The target was a CobE/GbiG C-terminal domain-containing protein.

Target sequence: MTALWVGFGCRAGCSAQALHDLLEQTLLEHDLPWADVRGIASIDMKAHEPGLVALAERLGLPFATYSPEALAPYQDRLSHHSARSFAATGCLGVSESAALAMAEDGIQCASMLRVSRRHSAVATLAIACTEPHRGCTQRST

Starting minibinder: MTAEEAARRIRRQLEAMLRAGRSLEQVKRVRGWYVEALERILGRDARELLRRMVRDIARELRARR

Computed backbone of the complex, before any changes:
């Protein structure tokens, strides 16, 4: 059974509904079930972003944020590289790196991007999963 | 953003990758992406300075292992 971990980047003031719509559309397009979604993640500067907090509450999901330094190990796995993101946050891609970081948080499973970065006018989203055909370990790599 | 500020941010990220156990090959690839991305927003005069500063950082970090 696949676990899905959703990473978001967003403009300040992005609404929970706009985030929800982007996620819902993404799941539909990729034929991914809501039931597999295990949490949402972003970067530390968005820890109190009202739309993200409200989305997590609405969905009943954990919300975690990560420092730029905690996201750094995932930079070599990004499919998109944004100078604007780097200038704003210190990371080339918040949504993809946050998704990967959450997927690997607390367990030593091999993870991958199931859905590469996509965007709306106000937000970015990516989805990571554990590799369903590979064993997971409880130890660091 | 200035080339100096960009280089400081790049250094912090590459150091964090090394502390997390990323290989030198992984660090080298990401360094390339930082330079490529930032050249699009820095002016022509700043590009060469950024490349030099990032090369020096990478050499310094490699020597420290």
């Amino acid at each position: 059974m696949t676990a899905l971990w959703v990473g978001f980047g967003c403009r300040a003031g992005c609404s929970a509904q706009a985030l929800h719509d982007l996620l819902e559309q993404t799941l539909l397009e990729h034929d991914l079930p809501w039931a597999d979604v295990r949490g949402i993640a972003s970067i530390d500067m968005k820890a109190h972003e009202p739309g993200l907090v409200a989305l997590a509450e609405r969905l009943g999901l954990p919300f975690a944020t990560y420092s730029p330094e905690a996201l750094a190990p995932y930079q070599d796995r990004l499919s998109h590289h944004s100078a604007r993101s780097f200038a704003a946050t210190g990371c080339l891609g918040v949504s993809e790196s946050a998704a990967l970081a959450m997927a690997e948080d607390g367990i030593q499973c091999a993870s991958m991007l199931r859905v590469s970065r996509r965007h709306s006018a106000v937000a970015t989203l990516a989805i990571a999963c554990t590799e369903p055909h590979r064993g997971c370990t409880q130890r660091s790599t | 953003m200035t080339a100096e500020e960009a280089a400081r941010r790049i250094r912090r990220q590459l150091e964090a990758m090394l502390r997390a156990g990323r290989s030198l090959e992984q660090v080298k690839r990401v360094r390339g992406w930082y330079v490529e991305a930032l050249e699009r927003i820095l002016g022509r005069d700043a590009r060469e300075l950024l490349r030099r500063m990032v090369r020096d950082i990478a050499r310094e970090l490699r020597a420290r292992r």

All structures were computer models, and every effect on binding was predicted from them rather than measured.

The first mutant changed the binder's arginine 22 to glutamate, and computed binding went down. Arg22, in a loop, had rested against the target's Pro73. The mutant could not be placed reliably, but the new negative charge may have been repelled by the target's nearby Asp76.

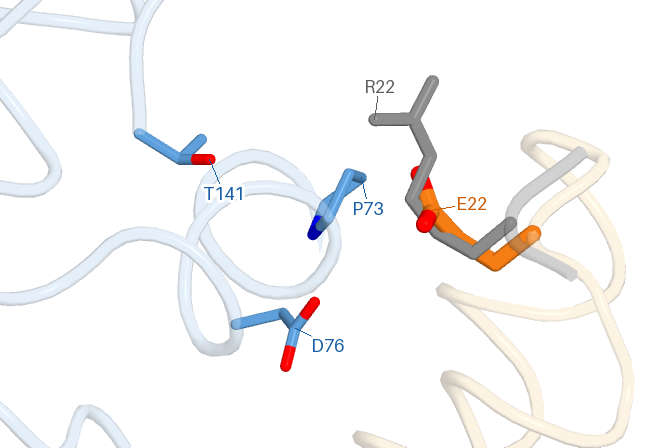
Arginine 22 to glutamate, with the old side chain in gray, the new one in orange, and target residues Pro73, Asp76 and Thr141 in blue. Only one of the repeated predictions is pictured each time, with dashes for its possible hydrogen bonds; the text counts only contacts that most of the models share.

Changing isoleucine 10 to asparagine in the binder's first helix lowered computed binding. Ile10 had packed against the target's Phe86. No dependable model of the complex emerged, though a polar amide was probably a poor partner for that aromatic ring.

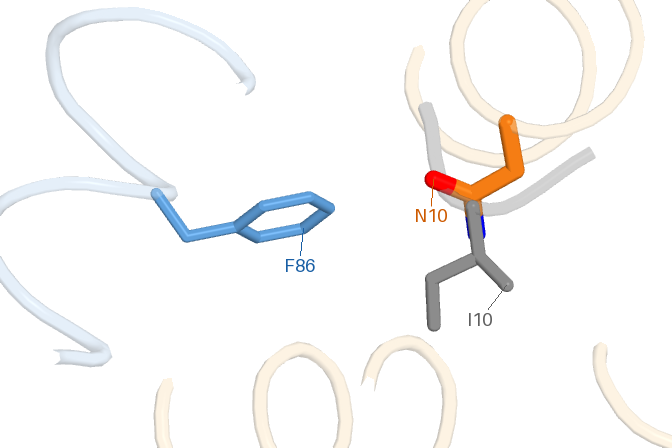
Isoleucine 10 to asparagine, beside the target's Phe86.

Tyrosine 34 to valine, paired with arginine 62 to glutamate, left computed binding about the same, and the starting design was retained. On the second helix, valine kept tyrosine's contacts with the target's Phe86 and Leu92, suggesting that a smaller nonpolar group could serve. Position 62, on the third helix, made no lasting target contact in either form. The binder's Gln13 lost its hydrogen bond to the target backbone at Pro68.

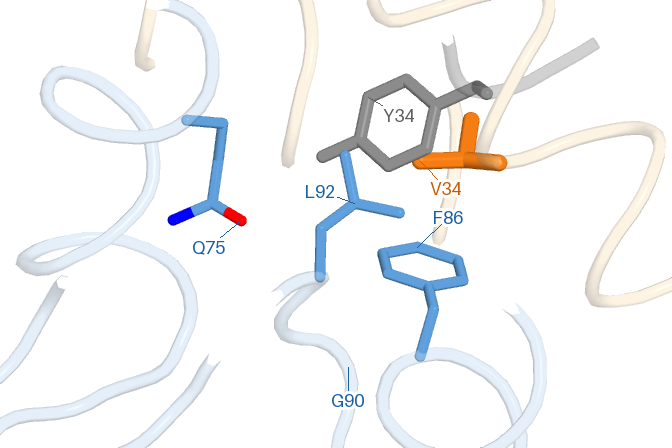
Tyrosine 34 to valine, with target residues Gln75, Phe86, Gly90 and Leu92.

With tyrosine 34 to aspartate and leucine 38 to methionine, computed binding went down sharply. Both original second-helix residues had touched the target's Phe86, and Tyr34 also its Leu92. The mutant's placement was uncertain. Burying a charge in this greasy patch was the likelier cause, although neither replacement was tested alone.

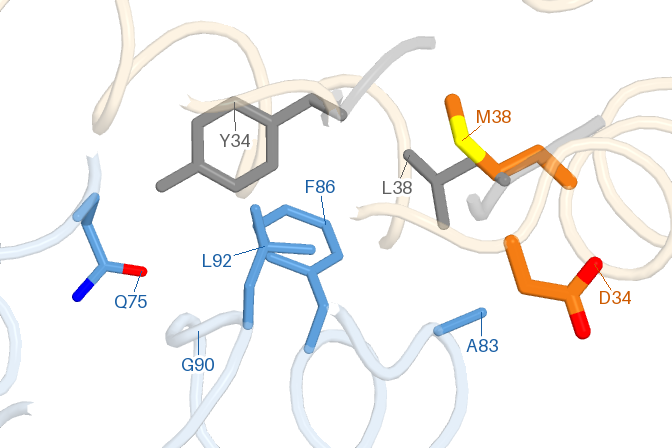
Tyrosine 34 to aspartate and leucine 38 to methionine, overlaid on the earlier design's pose near the target's Ala83, Phe86 and Leu92.

The next mutant combined arginine 22 to serine with valine 30 to leucine, and computed binding fell. Arg22 had lain against the target's Pro73, and Val30, on the second helix, against its Gln75 and Asp76. With no trustworthy bound structure, lost loop packing could not be distinguished from crowding by leucine.

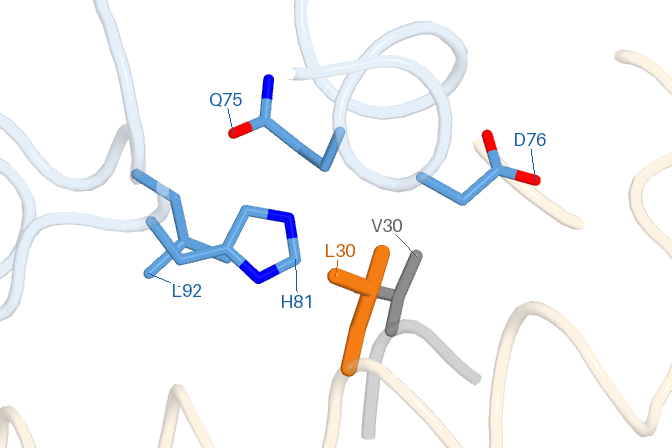
Valine 30 to leucine, with target residues Gln75, Asp76, His81 and Leu92.

Methionine 1 to phenylalanine, together with leucine 38 to phenylalanine, sent computed binding down. Met1, at the binder's tip, had touched the target's Ala87, and Leu38 its Phe86. Either rigid ring may have fitted poorly, but the modelled complex was too uncertain to tell.

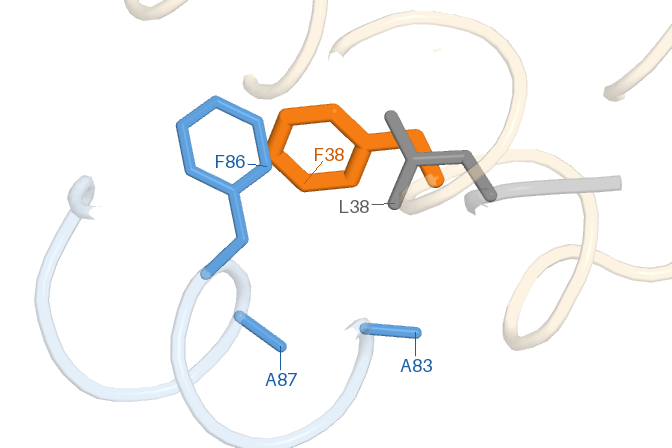
Leucine 38 to phenylalanine, near the target's Ala83, Phe86 and Ala87.

When glutamine 13 was changed to tryptophan, computed binding dropped. From the first helix, Gln13 had formed hydrogen bonds to the target backbone at Pro68 and Gly90. The mutant found no convincing position, perhaps because the broad indole ring was too bulky for that space.

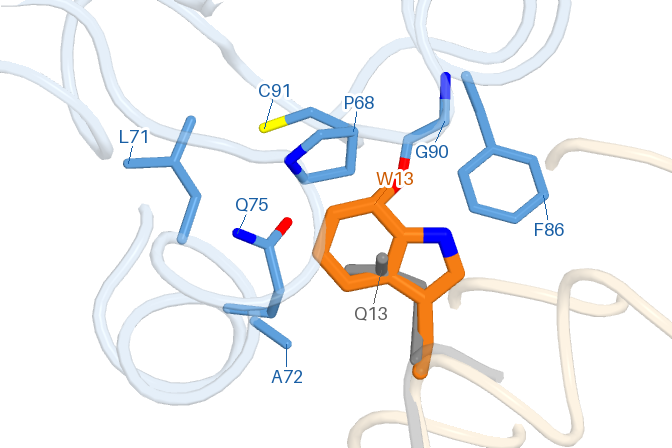
Glutamine 13 to tryptophan, among target residues including Pro68, Ala72, Phe86 and Gly90.

Glutamine 13 to methionine came with tryptophan 33 to tyrosine, and computed binding went up greatly, making this the best design so far. Met13 traded glutamine's hydrogen bonds for packing against the target's Pro68, Ala72, Gln75, Gly90 and Cys91. On the second helix, Tyr33 kept tryptophan's contact with the target's His81 but not with Asp76. The gain came even though the binder's Arg22 now sat near the target's like-charged Arg77. Flexible, nonpolar methionine plausibly filled a space that tryptophan could not fit, but the replacement at 33 may have contributed too.

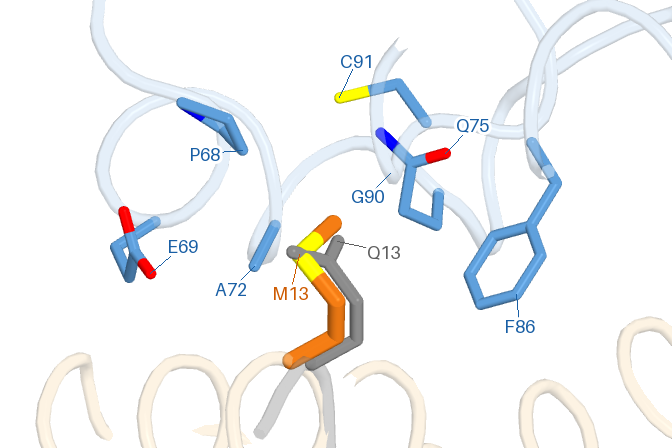
Glutamine 13 to methionine, with target residues including Pro68, Ala72, Gln75, Gly90 and Cys91.

On that new background, tyrosine 34 to tryptophan brought computed binding down. Trp34 still touched the target's Phe86 and Leu92, and added packing with its Ala72 and a hydrogen bond to its Gln75. The binder's Met13 and Met17 gained contact with the target's Glu69 and Pro73, respectively. However, Ile10 came away from the target's Phe86, and Met13 from its Gln75 and Gly90. The larger ring seemed to win its contacts by displacing the first helix.

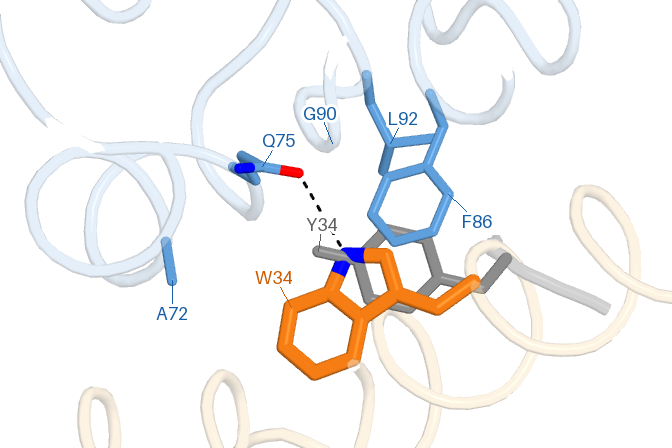
Tyrosine 34 to tryptophan, with target residues Ala72, Gln75, Phe86, Gly90 and Leu92.

Changing alanine 37 to tryptophan caused a steep fall in computed binding. Ala37, on the second helix, had sat against the target's Ala83. The mutant had no reliable placement, and such a close approach between alanines probably left no room for a large ring.

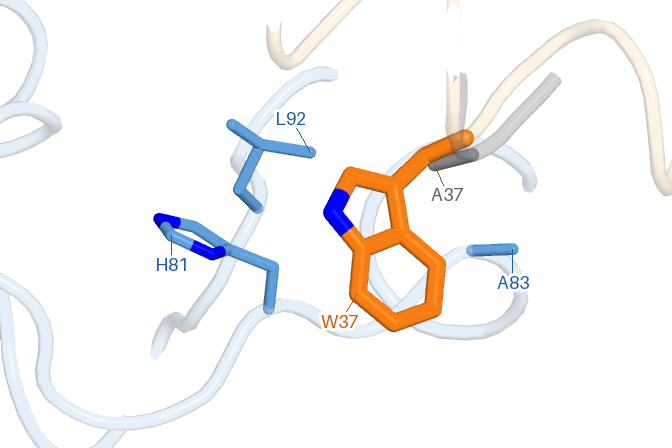
Alanine 37 to tryptophan, near the target's His81, Ala83 and Leu92.

After methionine 17 was changed to arginine, computed binding went far down. Met17, on the first helix, had packed against the target's Ala72. The new contacts could not be established, but a long, charged side chain was likely hard to accommodate on this small nonpolar surface.

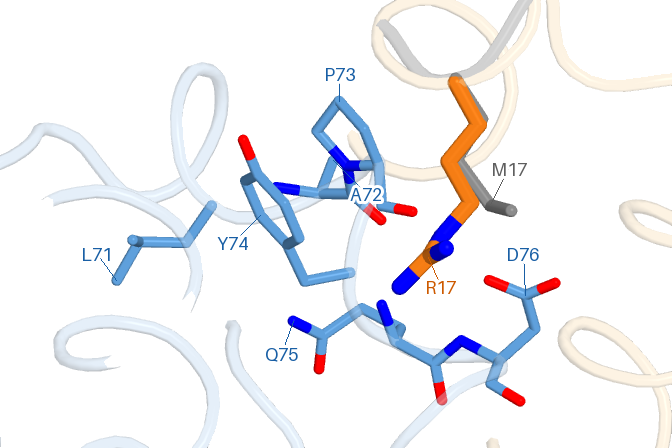
Methionine 17 to arginine, overlaid on the earlier design's pose beside target residues Leu71 through Asp76.

Glutamine 26 to alanine plus leucine 38 to methionine raised computed binding, and both were carried forward. On the second helix, Ala26 simply touched the target's Asp76, where glutamine had made a hydrogen bond, and Met38 kept leucine's contact with its Phe86. The binder's Arg9 gained packing with the target's Gly90, Tyr33 reached its Leu92, and Arg22 no longer lay near its Arg77. Meanwhile, Met13 lost the target's Gln75 and Ile41 its Ala83. Neither replacement could be credited alone, but the tolerance of Met38 pointed to Asp34 as the problem in the earlier pairing.

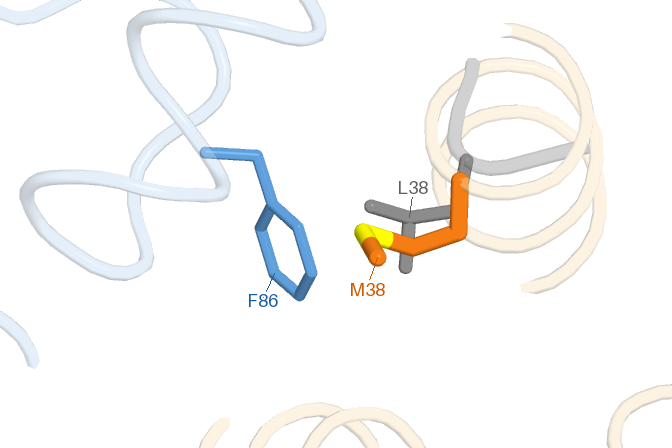
Leucine 38 to methionine, beside the target's Phe86.

With methionine 17 to valine, computed binding went up, and this became the best design so far. Valine kept the contact with the target's Ala72, perhaps covering it with less bulk and less flexibility to lose. The binder's Met13 shifted from the target's Ala72 to its Glu69 and Phe86, and Tyr33 gained packing with the target's Asp76 as Ala26 lost it. The binder's Arg12 stopped packing against Glu69.

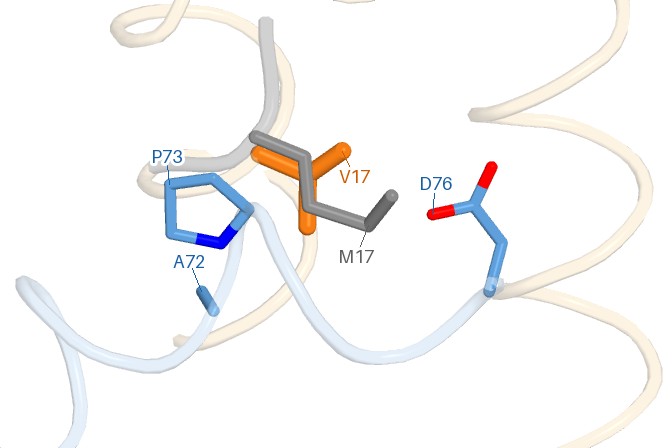
Methionine 17 to valine, with target residues Ala72, Pro73 and Asp76.

A mutant carrying methionine 1 to valine and arginine 9 to asparagine had lower computed binding. Met1 had only grazed the target's Ala87, whereas Arg9, on the first helix, had hydrogen-bonded to the target backbone at Phe86 and Ala87 and packed against Phe86 and Gly90. Neither new residue held a steady contact. Asparagine's short reach was the more probable cause.

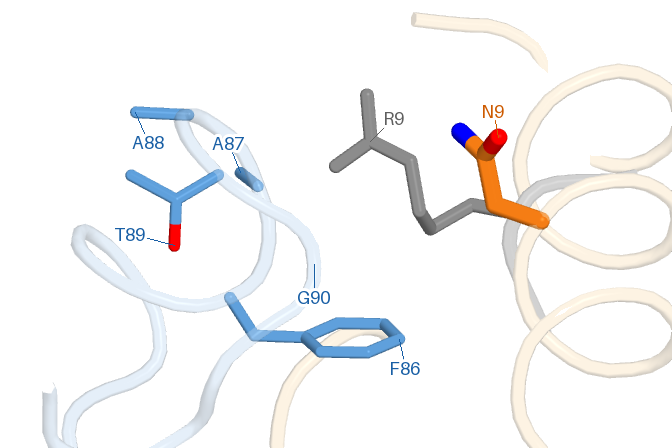
Arginine 9 to asparagine, beside target residues Phe86 through Gly90.

Arginine 9 to lysine moved computed binding up and was kept. Lys9 preserved the packing with the target's Phe86 and Gly90 and the hydrogen bond to its Ala87 backbone. It gave up the bond to Phe86 and added packing with Ala87. Its slimmer tip may have fitted better at the end of this target helix, where exposed carbonyls tend to favor a positive charge.

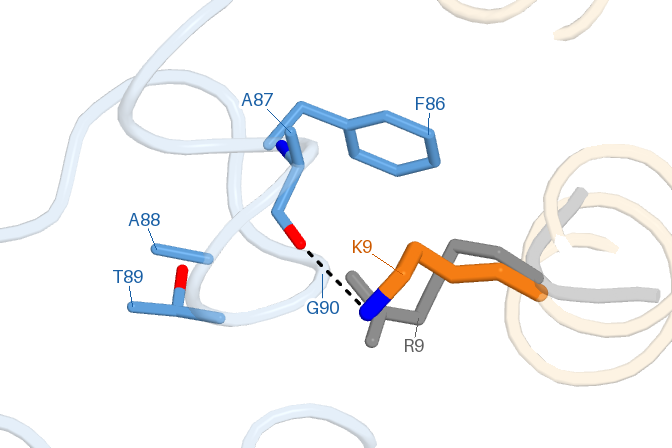
Arginine 9 to lysine, beside target residues Phe86 through Gly90.

Combining isoleucine 10 to histidine with arginine 19 to glutamate drove computed binding down steeply. Ile10 had leaned on the target's Phe86, while Arg19, further along the first helix, had only brushed its Glu69. Neither replacement kept a stable contact. Lys9 also lost its hold on the target's Ala87 and Met13 on its Phe86, although Met1 picked up Ala87 and Met13 regained Ala72. Disrupted nonpolar packing around Phe86 seemed the likeliest explanation, consistent with the asparagine mutant at position 10.

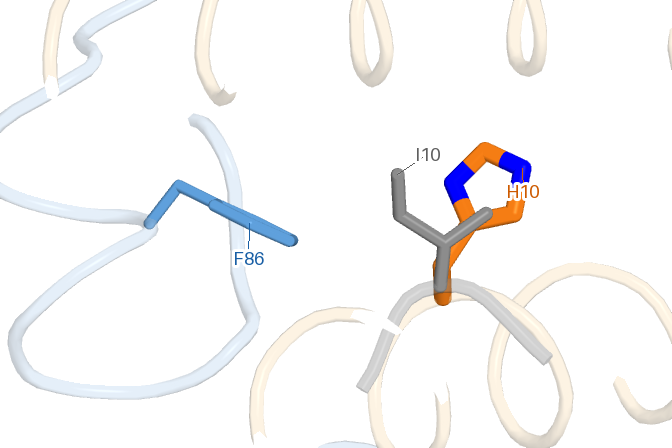
Isoleucine 10 to histidine, beside the target's Phe86.

Alanine 26 to leucine and alanine 37 to glycine together produced a large drop in computed binding. Leu26 packed against the target's Asp76, which alanine had scarcely reached. Ala37 had contacted the target's Ala83 and Phe86, but glycine only skimmed Ala83. Lys9 lost its hydrogen bond and packing with the target's Ala87, and Met13 left its Gly90. Glycine may have opened a gap or loosened the helix, though leucine could have shared the blame.

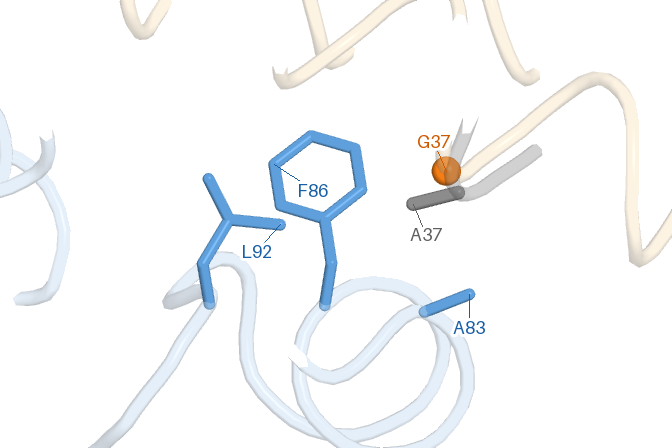
Alanine 37 to glycine, with target residues Ala83, Phe86 and Leu92.

The best design overall was the one completed by arginine 9 to lysine. It also carried glutamine 13 to methionine, methionine 17 to valine, glutamine 26 to alanine, tryptophan 33 to tyrosine and leucine 38 to methionine. Its computed binding was far above that of the start, and its interface was predicted with confidence.

Final sequence: MTAEEAARKIRRMLEAVLRAGRSLEAVKRVRGYYVEAMERILGRDARELLRRMVRDIARELRARR

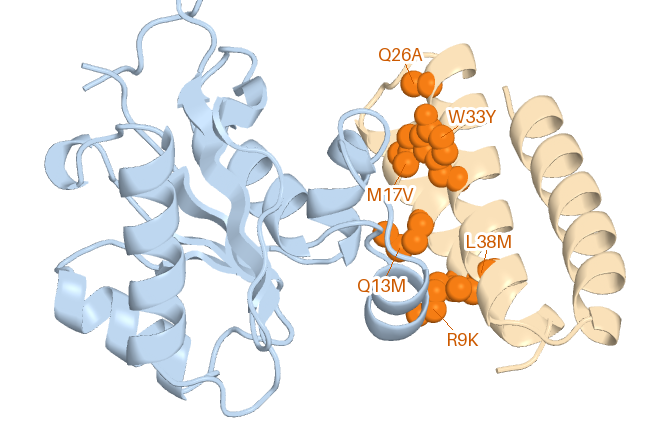
The whole final complex, with the target in pale blue, the binder in pale orange and the side chains that differ from the start as orange spheres.

Overall, the predictions favored close nonpolar packing around the target's Phe86, supplied by the binder's Ile10, Met13, Tyr34, Ala37 and Met38. Size appeared to matter, with flexible methionine preferred at 13, small alanine at 37, and compact valine at 17 against the target's Ala72. At 34, valine served about as well as tyrosine. Around this core, the favored design had Lys9 reaching the target backbone at Ala87, Tyr33 against its His81 and Leu92, and salt bridges from Arg22 and Arg29 to its Asp76 and from Arg12 to its Glu69. Arg12 and Arg29 were never varied, and Met13, Ala26, Tyr33 and Met38 were supported only by paired replacements.

The predictions disfavored tryptophan at binder positions 13, 34 and 37, asparagine at 10, arginine at 17 and glutamate at 22. Paired mutants also suggested avoiding a short side chain at 9, histidine at 10, aspartate at 34 and glycine at 37.